The starting design is a nanobody aimed at an archaeal DUF5615 domain-containing protein.

Target: MKCKFFCDENITKKLHNTIKNYGFQVDSVRNRKIFGIRNGDLIALLNSENFILITFDKDFLEQKYTVRQGIIIIDVNPNRDEFTIPLFERFLDLLKKDKIDCTNKKIVLNQEFLSNFD

Starting nanobody: QVQLQESGGGVVGPGGSLRLACAFSGRTFSDFIMAWFRQTPGEERDFVAAIFTDPGLASYGDFVEGRFTITRDNAKNTVNLQMNFLKPEDTADYYCAAVDVAEVVLNEIYWGQGTQVTVSS

A model of the two together, with the target as the first chain:
């Protein structure tokens, strides 16, 4: 798969591994051992290596945070694996079917977003 | 304009060490993430190591396995890669890279010309 994902520090190991098991390249703040990285440094890393950011942090909606491959902001409440993983799996299915293009986009990923593809 | 010049490449036996250096000029060095990438013929560039604007924070590619250390000297505008326990598979062209974190809209990558590392048995 040509999409590459990067998980910020609050994305669980289980979600990270789910993305890997779908056949996507995935890395993380945890794997790189860069806990506490400033958002500016993270953005620069992601753009230099062509990663899509996965985060819960709505601060990335701010204009100043631009990730060329895209930003996926997971919007579930509560933000636990039992809710996040099924939602993200549906998103990955749509990516595999070429139904979604993340390039230059900030996607707030929730049931409402996914309902546009029903 | 950002200019990057690598040095320190060469030929070394397996298990040996090399220290790569990259001299940075043209802009404010402390505004840049500094990194090393490597490339073998016919392959895309592989991430080796990065050192962030936060001076205690660095990251490494999985293949490094604790063998390399990236450091920066903001007084000398240099970044170094200490490479220990070198293996034949570390043979590659090594490129210094700089990414401007002050340019929030586009994080352009500036590349050096590369320095060859050859690990021969």
């Amino acid at each position: 798969m040509k999409c590459k994902f990067f998980c910020d520090e609050n994305i669980t190991k289980k979600l990270h591994n789910t993305i890997k098991n779908y056949g996507f390249q995935v890395d993380s703040v945890r794997n790189r051992k860069i806990f506490g990285i400033r958002n500016g440094d993270l953005i620069a890393l992601l753009n230099s290596e062509n990663f899509i950011l996965i985060t819960f942090d709505k601060d990335f909606l701010e204009q100043k945070y631009t990730v060329r491959q895209g930003i996926i902001i997971i919007d579930v409440n509560p933000n636990r694996d039992e809710f996040t993983i099924p939602l993200f799996e549906r998103f990955l299915d749509l990516l595999k079917k070429d139904k979604i293009d993340c390039t230059n986009k900030k996607i707030v990923l929730n049931q409402e977003f996914l309902s546009n593809f029903d | 304009q950002v200019q990057l010049q690598e040095s320190g490449g060469g030929v070394v036996g397996p298990g040996g060490s090399l220290r790569l250096a990259c001299a940075f000029s043209g802009r404010t060095f402390s505004d840049f993430i500094m990194a090393w990438f490597r490339q073998t013929p016919g392959e895309e560039r592989d991430f080796v190591a990065a050192i962030f604007t936060d001076p205690g924070l660095a990251s490494y590619g999985d293949f490094v396995e604790g063998r390399f250390t990236i450091t920066r000297d903001n007084a000398k505008n240099t970044v170094n890669l200490q490479m220990n326990f070198l293996k034949p598979e570390d043979t590659a062209d090594y490129y210094c890279a700089a990414v401007d974190v002050a340019e929030v809209v586009l994080n352009e990558i500036y590349w050096g010309q590369g320095t060859q590392v050859t690990v021969s048995s």

Residues are numbered sequentially along each chain, without an antibody numbering scheme. All structures here are computed, and each replacement's effect is judged from a predicted interface, with nothing measured.

The nanobody sits across a target helix running from Gly40 to Glu49. Its CDR1 and CDR2 loops meet the helix's Asp41, and CDR2 also covers a neighbouring loop carrying Ile34 and Ile37. CDR3 lies along the target's Ala44, Asn47 and Ser48 and reaches a second loop at Lys64, while framework residue Phe47 rests against the target's Arg32 and Glu49. Each step modifies the working design, the highest ranked so far.

## Step 1: L57Y

Leu57 in CDR2 lies against the target's Ile34 and Ile37. With tyrosine here, predicted affinity decreases sharply, and the variant cannot be placed reliably. A larger, rigid ring may fit these isoleucines poorly.

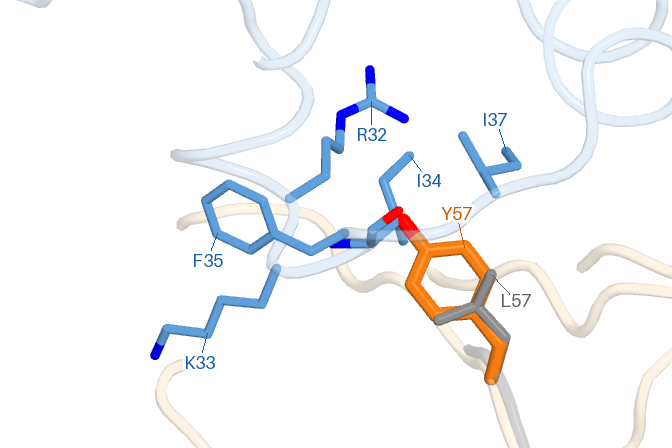
L57Y overlaid on the earlier pose near target Ile34 and Ile37, with the old side chain gray, the new one orange and target residues blue. These views use one predicted model apiece and draw its polar contacts as dashes; the text follows the consensus of the predictions, so the two can differ.

## Step 2: N107Y

Asn107 in CDR3 hydrogen-bonds to the target's Asn47. Tyrosine ranks lower and leaves the binding position uncertain. Its ring is probably too bulky to substitute for the short amide.

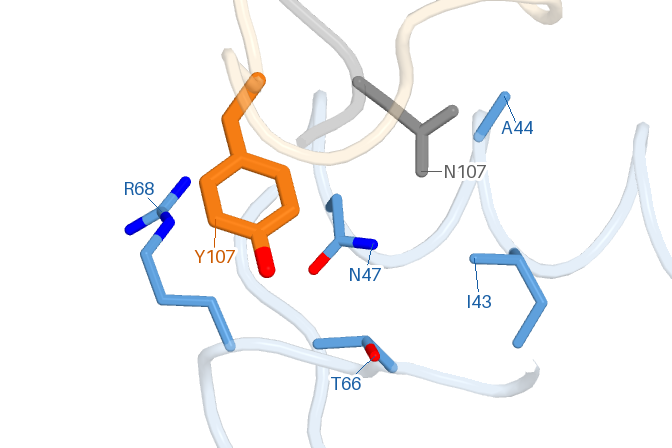
N107Y with target Asn47, Thr66 and Arg68.

## Step 3: F52Y and L57Y

Both CDR2 residues touch the target's Ile34 and Ile37, and Phe52 also reaches Asp41 and Leu45. The double tyrosine is predicted to impair binding severely, with no dependable pose. Since L57Y alone does that, little can be said about F52Y.

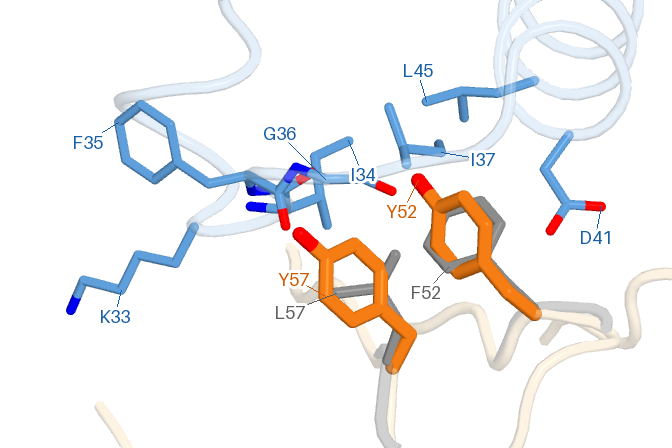
F52Y and L57Y overlaid on the earlier pose near target Ile34, Ile37 and Leu45.

## Step 4: F52H

Histidine replaces Phe52 on its mostly hydrophobic target patch. Predicted binding is much weaker, and no clear arrangement emerges. The smaller, polar ring is likely a poor partner for isoleucine and leucine.

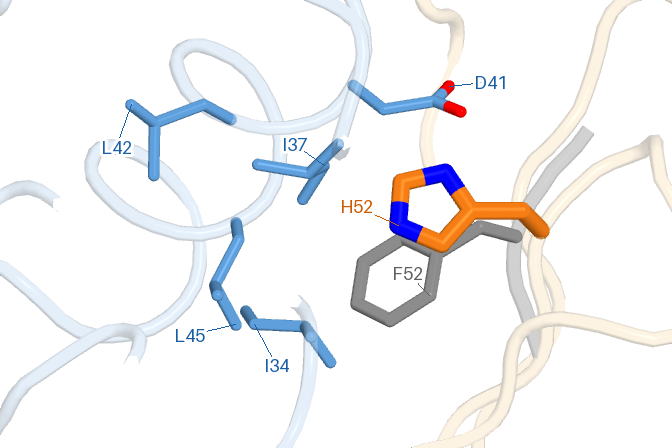
F52H overlaid on the earlier pose near target Ile34, Ile37, Asp41 and Leu45.

## Step 5: F52H and A58Y

The same histidine comes with a tyrosine at CDR2's Ala58, which only grazes the target's Arg32, Lys33 and Ile34. The pair ranks far lower and cannot be positioned with confidence. Tyr58 offers no evident rescue, and its own effect is unknown.

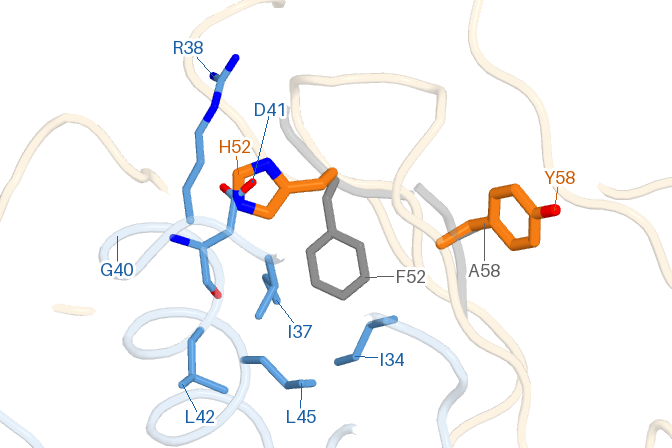
The F52H and A58Y variant overlaid on the earlier pose near target Ile34, Ile37 and Leu45.

## Step 6: T53K

Thr53 in CDR2 hydrogen-bonds to the target's Asp41 through both backbone and side chain. With lysine, predicted affinity decreases steeply and the pose becomes uncertain. Opposite charges look attractive, but a long lysine probably cannot reproduce threonine's close grip on the carboxylate.

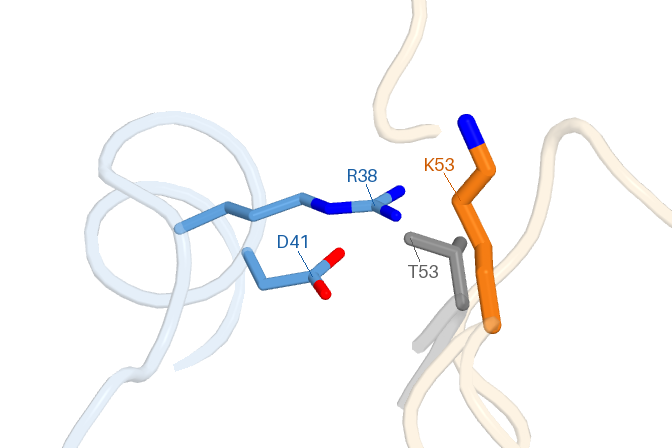
T53K overlaid on the earlier pose near target Arg38 and Asp41.

## Step 7: V104T

Val104 in CDR3 leans on the target's Lys64. Threonine is predicted to improve binding, and V104T enters the working design. Thr104 only brushes the target's Lys64 and Thr66, while the nanobody's Val101 gains contact with Gly40. Swapping a methyl for a hydroxyl may let the loop settle differently, though the contacts give no firm explanation.

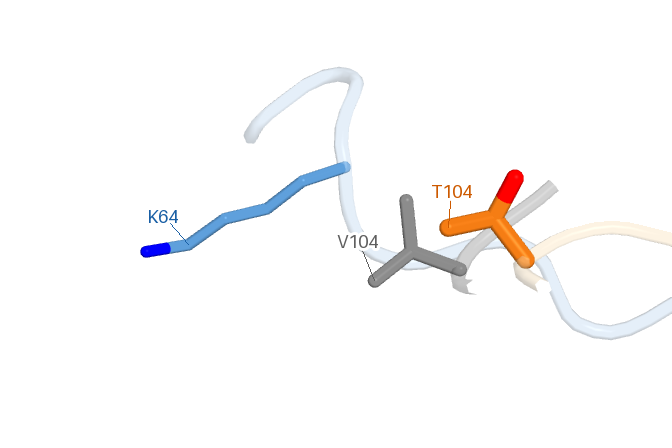
V104T beside target Lys64.

## Step 8: A58T, V105S and N107P

Ala58 skims the target's Ile34, CDR3's Val105 skims Asn47, and Asn107 touches Ala44 while hydrogen-bonding to Asn47. With all three replaced, predicted binding is far weaker and no reliable pose appears. Losing the hydrogen bond could matter, but the three effects cannot be separated.

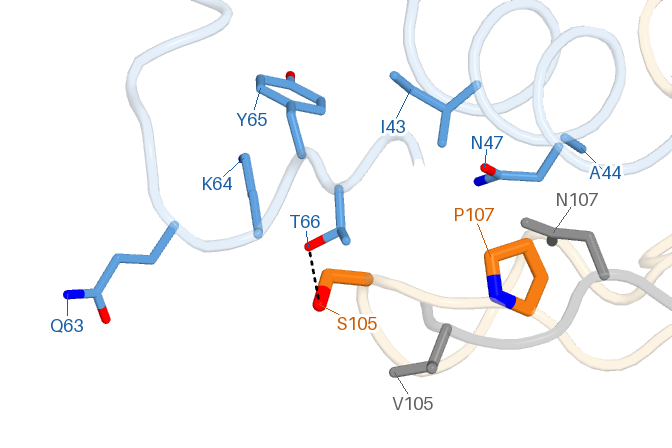
N107P and V105S with target Asn47, Lys64 and Thr66.

## Step 9: L57W

Tryptophan replaces Leu57 against the target's Ile34 and Ile37. It ranks much lower, without a trustworthy placement. As with tyrosine, a large aromatic ring seems ill suited to this spot.

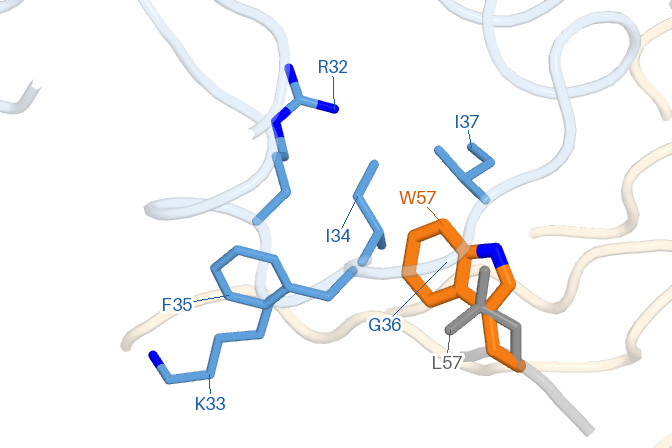
L57W overlaid on the earlier pose near target Ile34 and Ile37.

## Step 10: N107D

Aspartate keeps the shape of Asn107, which contacts the target's Ala44 and Asn47, but adds a negative charge. Predicted affinity decreases greatly, and the complex is poorly defined. Aspartate's side chain cannot donate a hydrogen bond, and partly burying its charge may be costly.

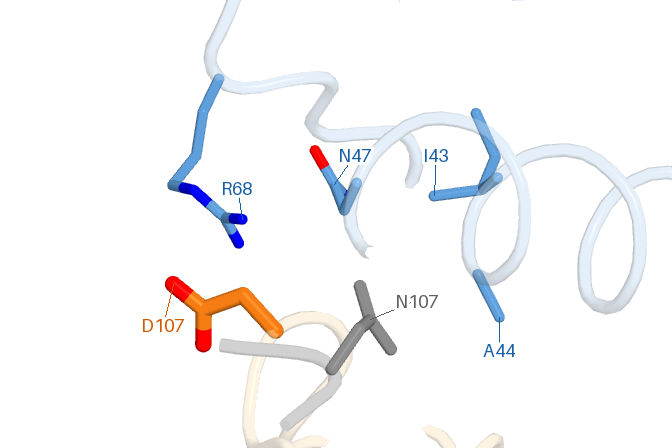
N107D with target Ala44, Asn47 and Arg68.

## Step 11: I33Y and A58T

Ile33 in CDR1 rests on the target's Asp41, and Ala58 lightly touches Ile34. Together the replacements rank far higher, and both are kept. Tyr33 lies across the target's Ala44 and Leu45 and hydrogen-bonds to Ser48, whereas Thr58 only grazes Arg32 and Ile34. The ring's coverage of the helix is the likelier cause, although neither replacement is tested alone.

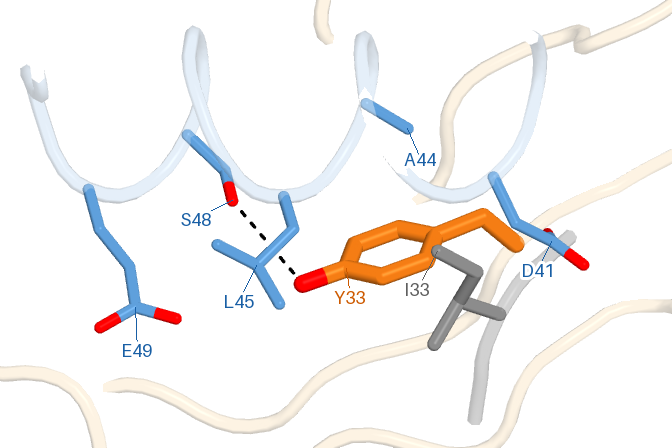
I33Y with target Asp41, Ala44, Leu45 and Ser48.

## Step 12: N107P

In the current working design, Asn107 makes only glancing contact with the target's Asn47, Thr66 and Arg68. With proline, predicted binding is stronger, and the replacement carries forward.

Pro107 nestles against the target's Asn47 and Thr66, and its backbone hydrogen-bonds to Arg68. The nanobody's Thr104 and Val105 gain backbone hydrogen bonds to Thr66, though its Asp54 loses contact with Arg38. Proline may hold CDR3 in a shape that pairs with the target loop. Unlike in step 8, it comes alone, joins Tyr33, and replaces an asparagine already without its hydrogen bond.

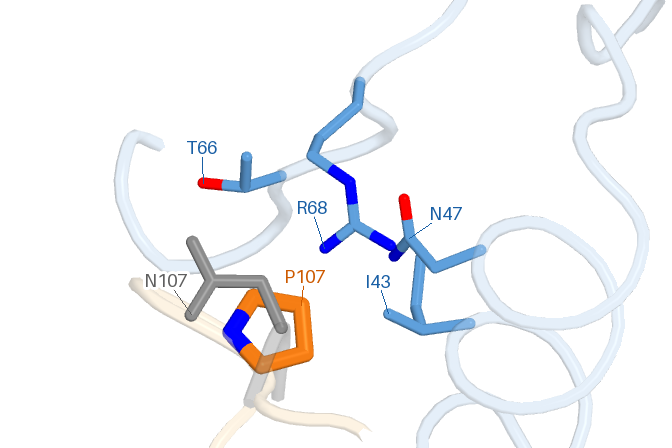
N107P with target Asn47, Thr66 and Arg68.

## Step 13: T104K

Thr104 now touches the target's Ile43 and hydrogen-bonds to the backbone at Lys64 and Thr66. Lysine is predicted to impair binding. It merely brushes the target's Gln63 and Lys64, while the nanobody's Val105 loses its hold on Lys64 and Pro107 leaves Thr66, which Leu106 touches instead. A long, positive side chain beside a target lysine probably unsettles the pairing.

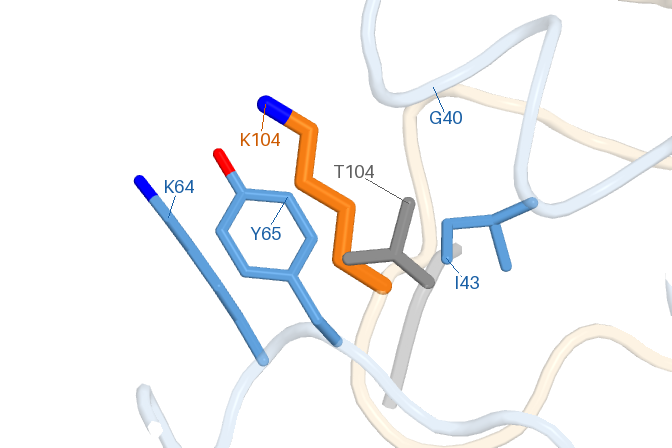
T104K with target Ile43, Lys64 and Tyr65.

## Step 14: Y33D, P107R and I109L

Tyr33 covers the target's Ala44 and Leu45, Pro107 meets Asn47, Thr66 and Arg68, and CDR3's Ile109 touches Ser48. The triple replacement ranks far lower and has no well-defined pose. Trading two snug rings for charged groups is a plausible cause, but no single replacement can be blamed.

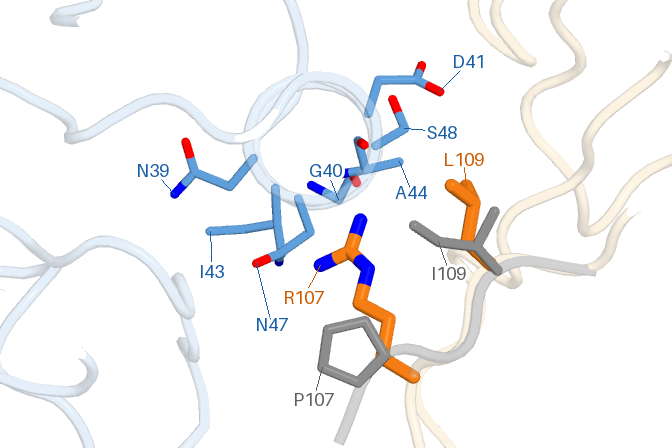
P107R and I109L overlaid on the earlier pose near target Ile43, Asn47 and Ser48.

## Step 15: L57W

Tryptophan returns, now with Leu57 only skimming the target's Lys33, Ile34 and Ile37. Predicted affinity again decreases sharply. Trp57 spreads over the target loop from Ile34 to Ile37, but the nanobody's Asp54 loses its backbone hydrogen bond to Asp41. The ring may gain its contacts by pushing CDR2 out of place.

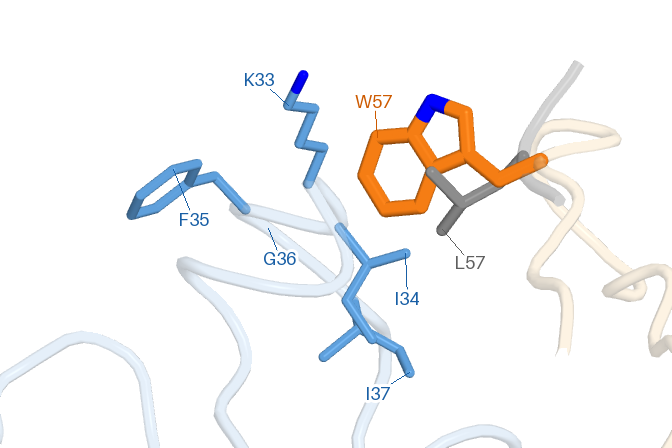
L57W with target Ile34, Phe35, Gly36 and Ile37.

## Step 16: P107K

Lysine replaces Pro107 beside the target's Asn47, Thr66 and Arg68. Predicted binding is weaker. Lys107 contacts only the target's Ile43, while the nanobody's Thr104 loses Ile43 and its bond to Lys64, and Val101 loses Asp41. These wider losses fit the idea that proline shapes the whole loop.

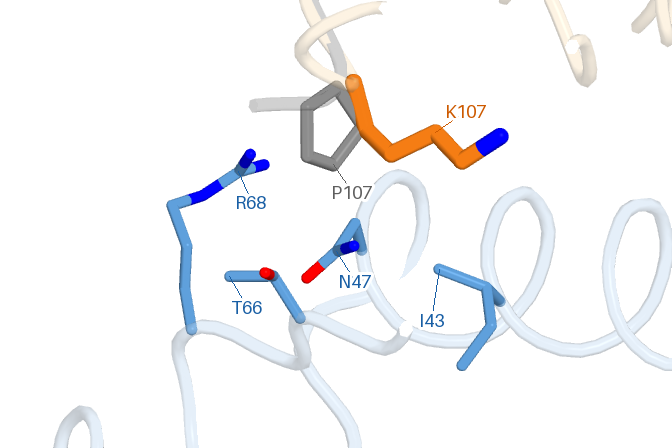
P107K with target Ile43, Asn47, Thr66 and Arg68.

## Step 17: V105G

Val105 lies against the target's Lys64 and hydrogen-bonds through its backbone to Lys64 and Thr66. Glycine ranks about the same, so valine stays. Gly105 keeps the backbone bond to Lys64. Thr104 loses its hydrogen bonds, but the nanobody gains contacts with the target's Arg38, Lys64 and Thr66 that may compensate. The valine side chain appears dispensable.

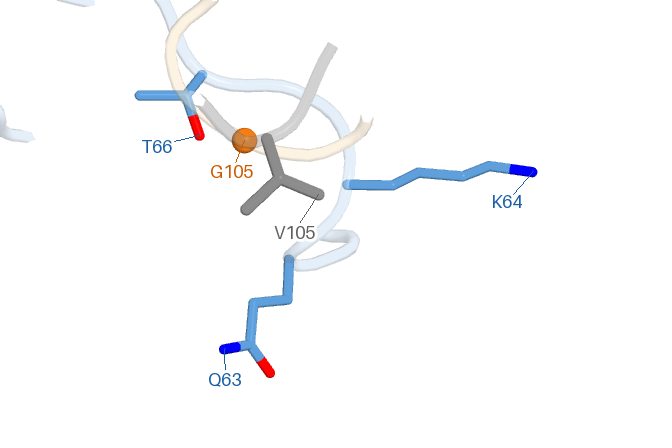
V105G with target Gln63, Lys64 and Thr66.

## Step 18: A102T, V105S and I109V

Within CDR3, Ala102 has no consistent target contact, Val105 pairs with the target's Lys64 and Thr66, and Ile109 touches Ser48. Predicted affinity increases, and all three replacements are kept. Ser105 and Val109 preserve the old contacts, Thr102 still has no lasting partner, and Phe52 loses contact with the target's Leu45. The contacts explain neither the gain nor which replacement supplies it.

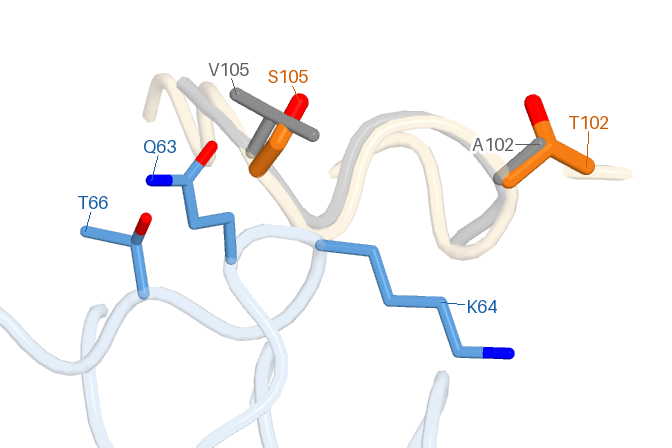
V105S and A102T with target Gln63, Lys64 and Thr66.

## What the predictions favor

The best design overall carries I33Y, A58T, A102T, V104T, V105S, N107P and I109V. It ranks far higher than the start, and its interface is predicted with confidence.

Final nanobody: QVQLQESGGGVVGPGGSLRLACAFSGRTFSDFYMAWFRQTPGEERDFVAAIFTDPGLTSYGDFVEGRFTITRDNAKNTVNLQMNFLKPEDTADYYCAAVDVTETSLPEVYWGQGTQVTVSS

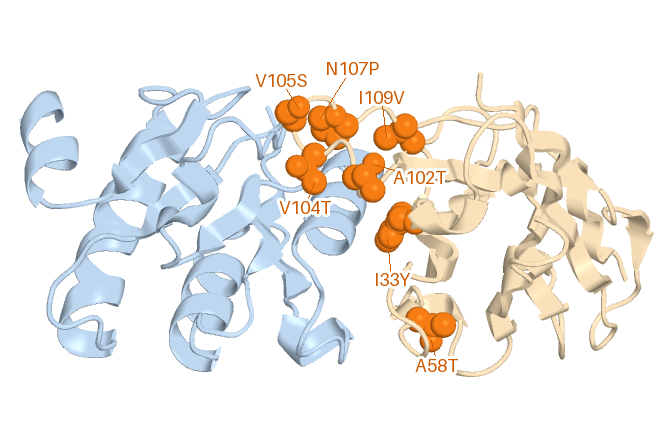
The final complex, with the target pale blue, the nanobody pale orange and side chains that differ from the start as orange spheres.

In CDR2, the predictions favor a hydrophobic ring, Phe52, against the target's Ile34 and Ile37, and a short hydrogen-bonding residue, Thr53, at Asp41. In the final model the nanobody's Asp54 adds a salt bridge to Arg38 and Ser59 hydrogen-bonds to Arg32.

Along the target helix, the favored design lays Tyr33 over Ala44 and Leu45, though that replacement arrives with Thr58. Valines at nanobody positions 99, 101 and 109 and framework residues Phe37 and Phe47 cover more of the helix.

At the target's Lys64 and Thr66, the predictions favor backbone pairing with CDR3, supported by a small polar threonine at 104 and proline at 107. Position 105 tolerates valine, glycine or serine. Context matters, since the three replacements that rank far lower together in step 8 all appear in the final design.

The predictions argue against large aromatics at nanobody position 57, histidine at 52, lysine at 53 or 104, and tyrosine, aspartate or lysine at 107. This target appears to want close-fitting side chains that leave the surrounding hydrogen bonds intact.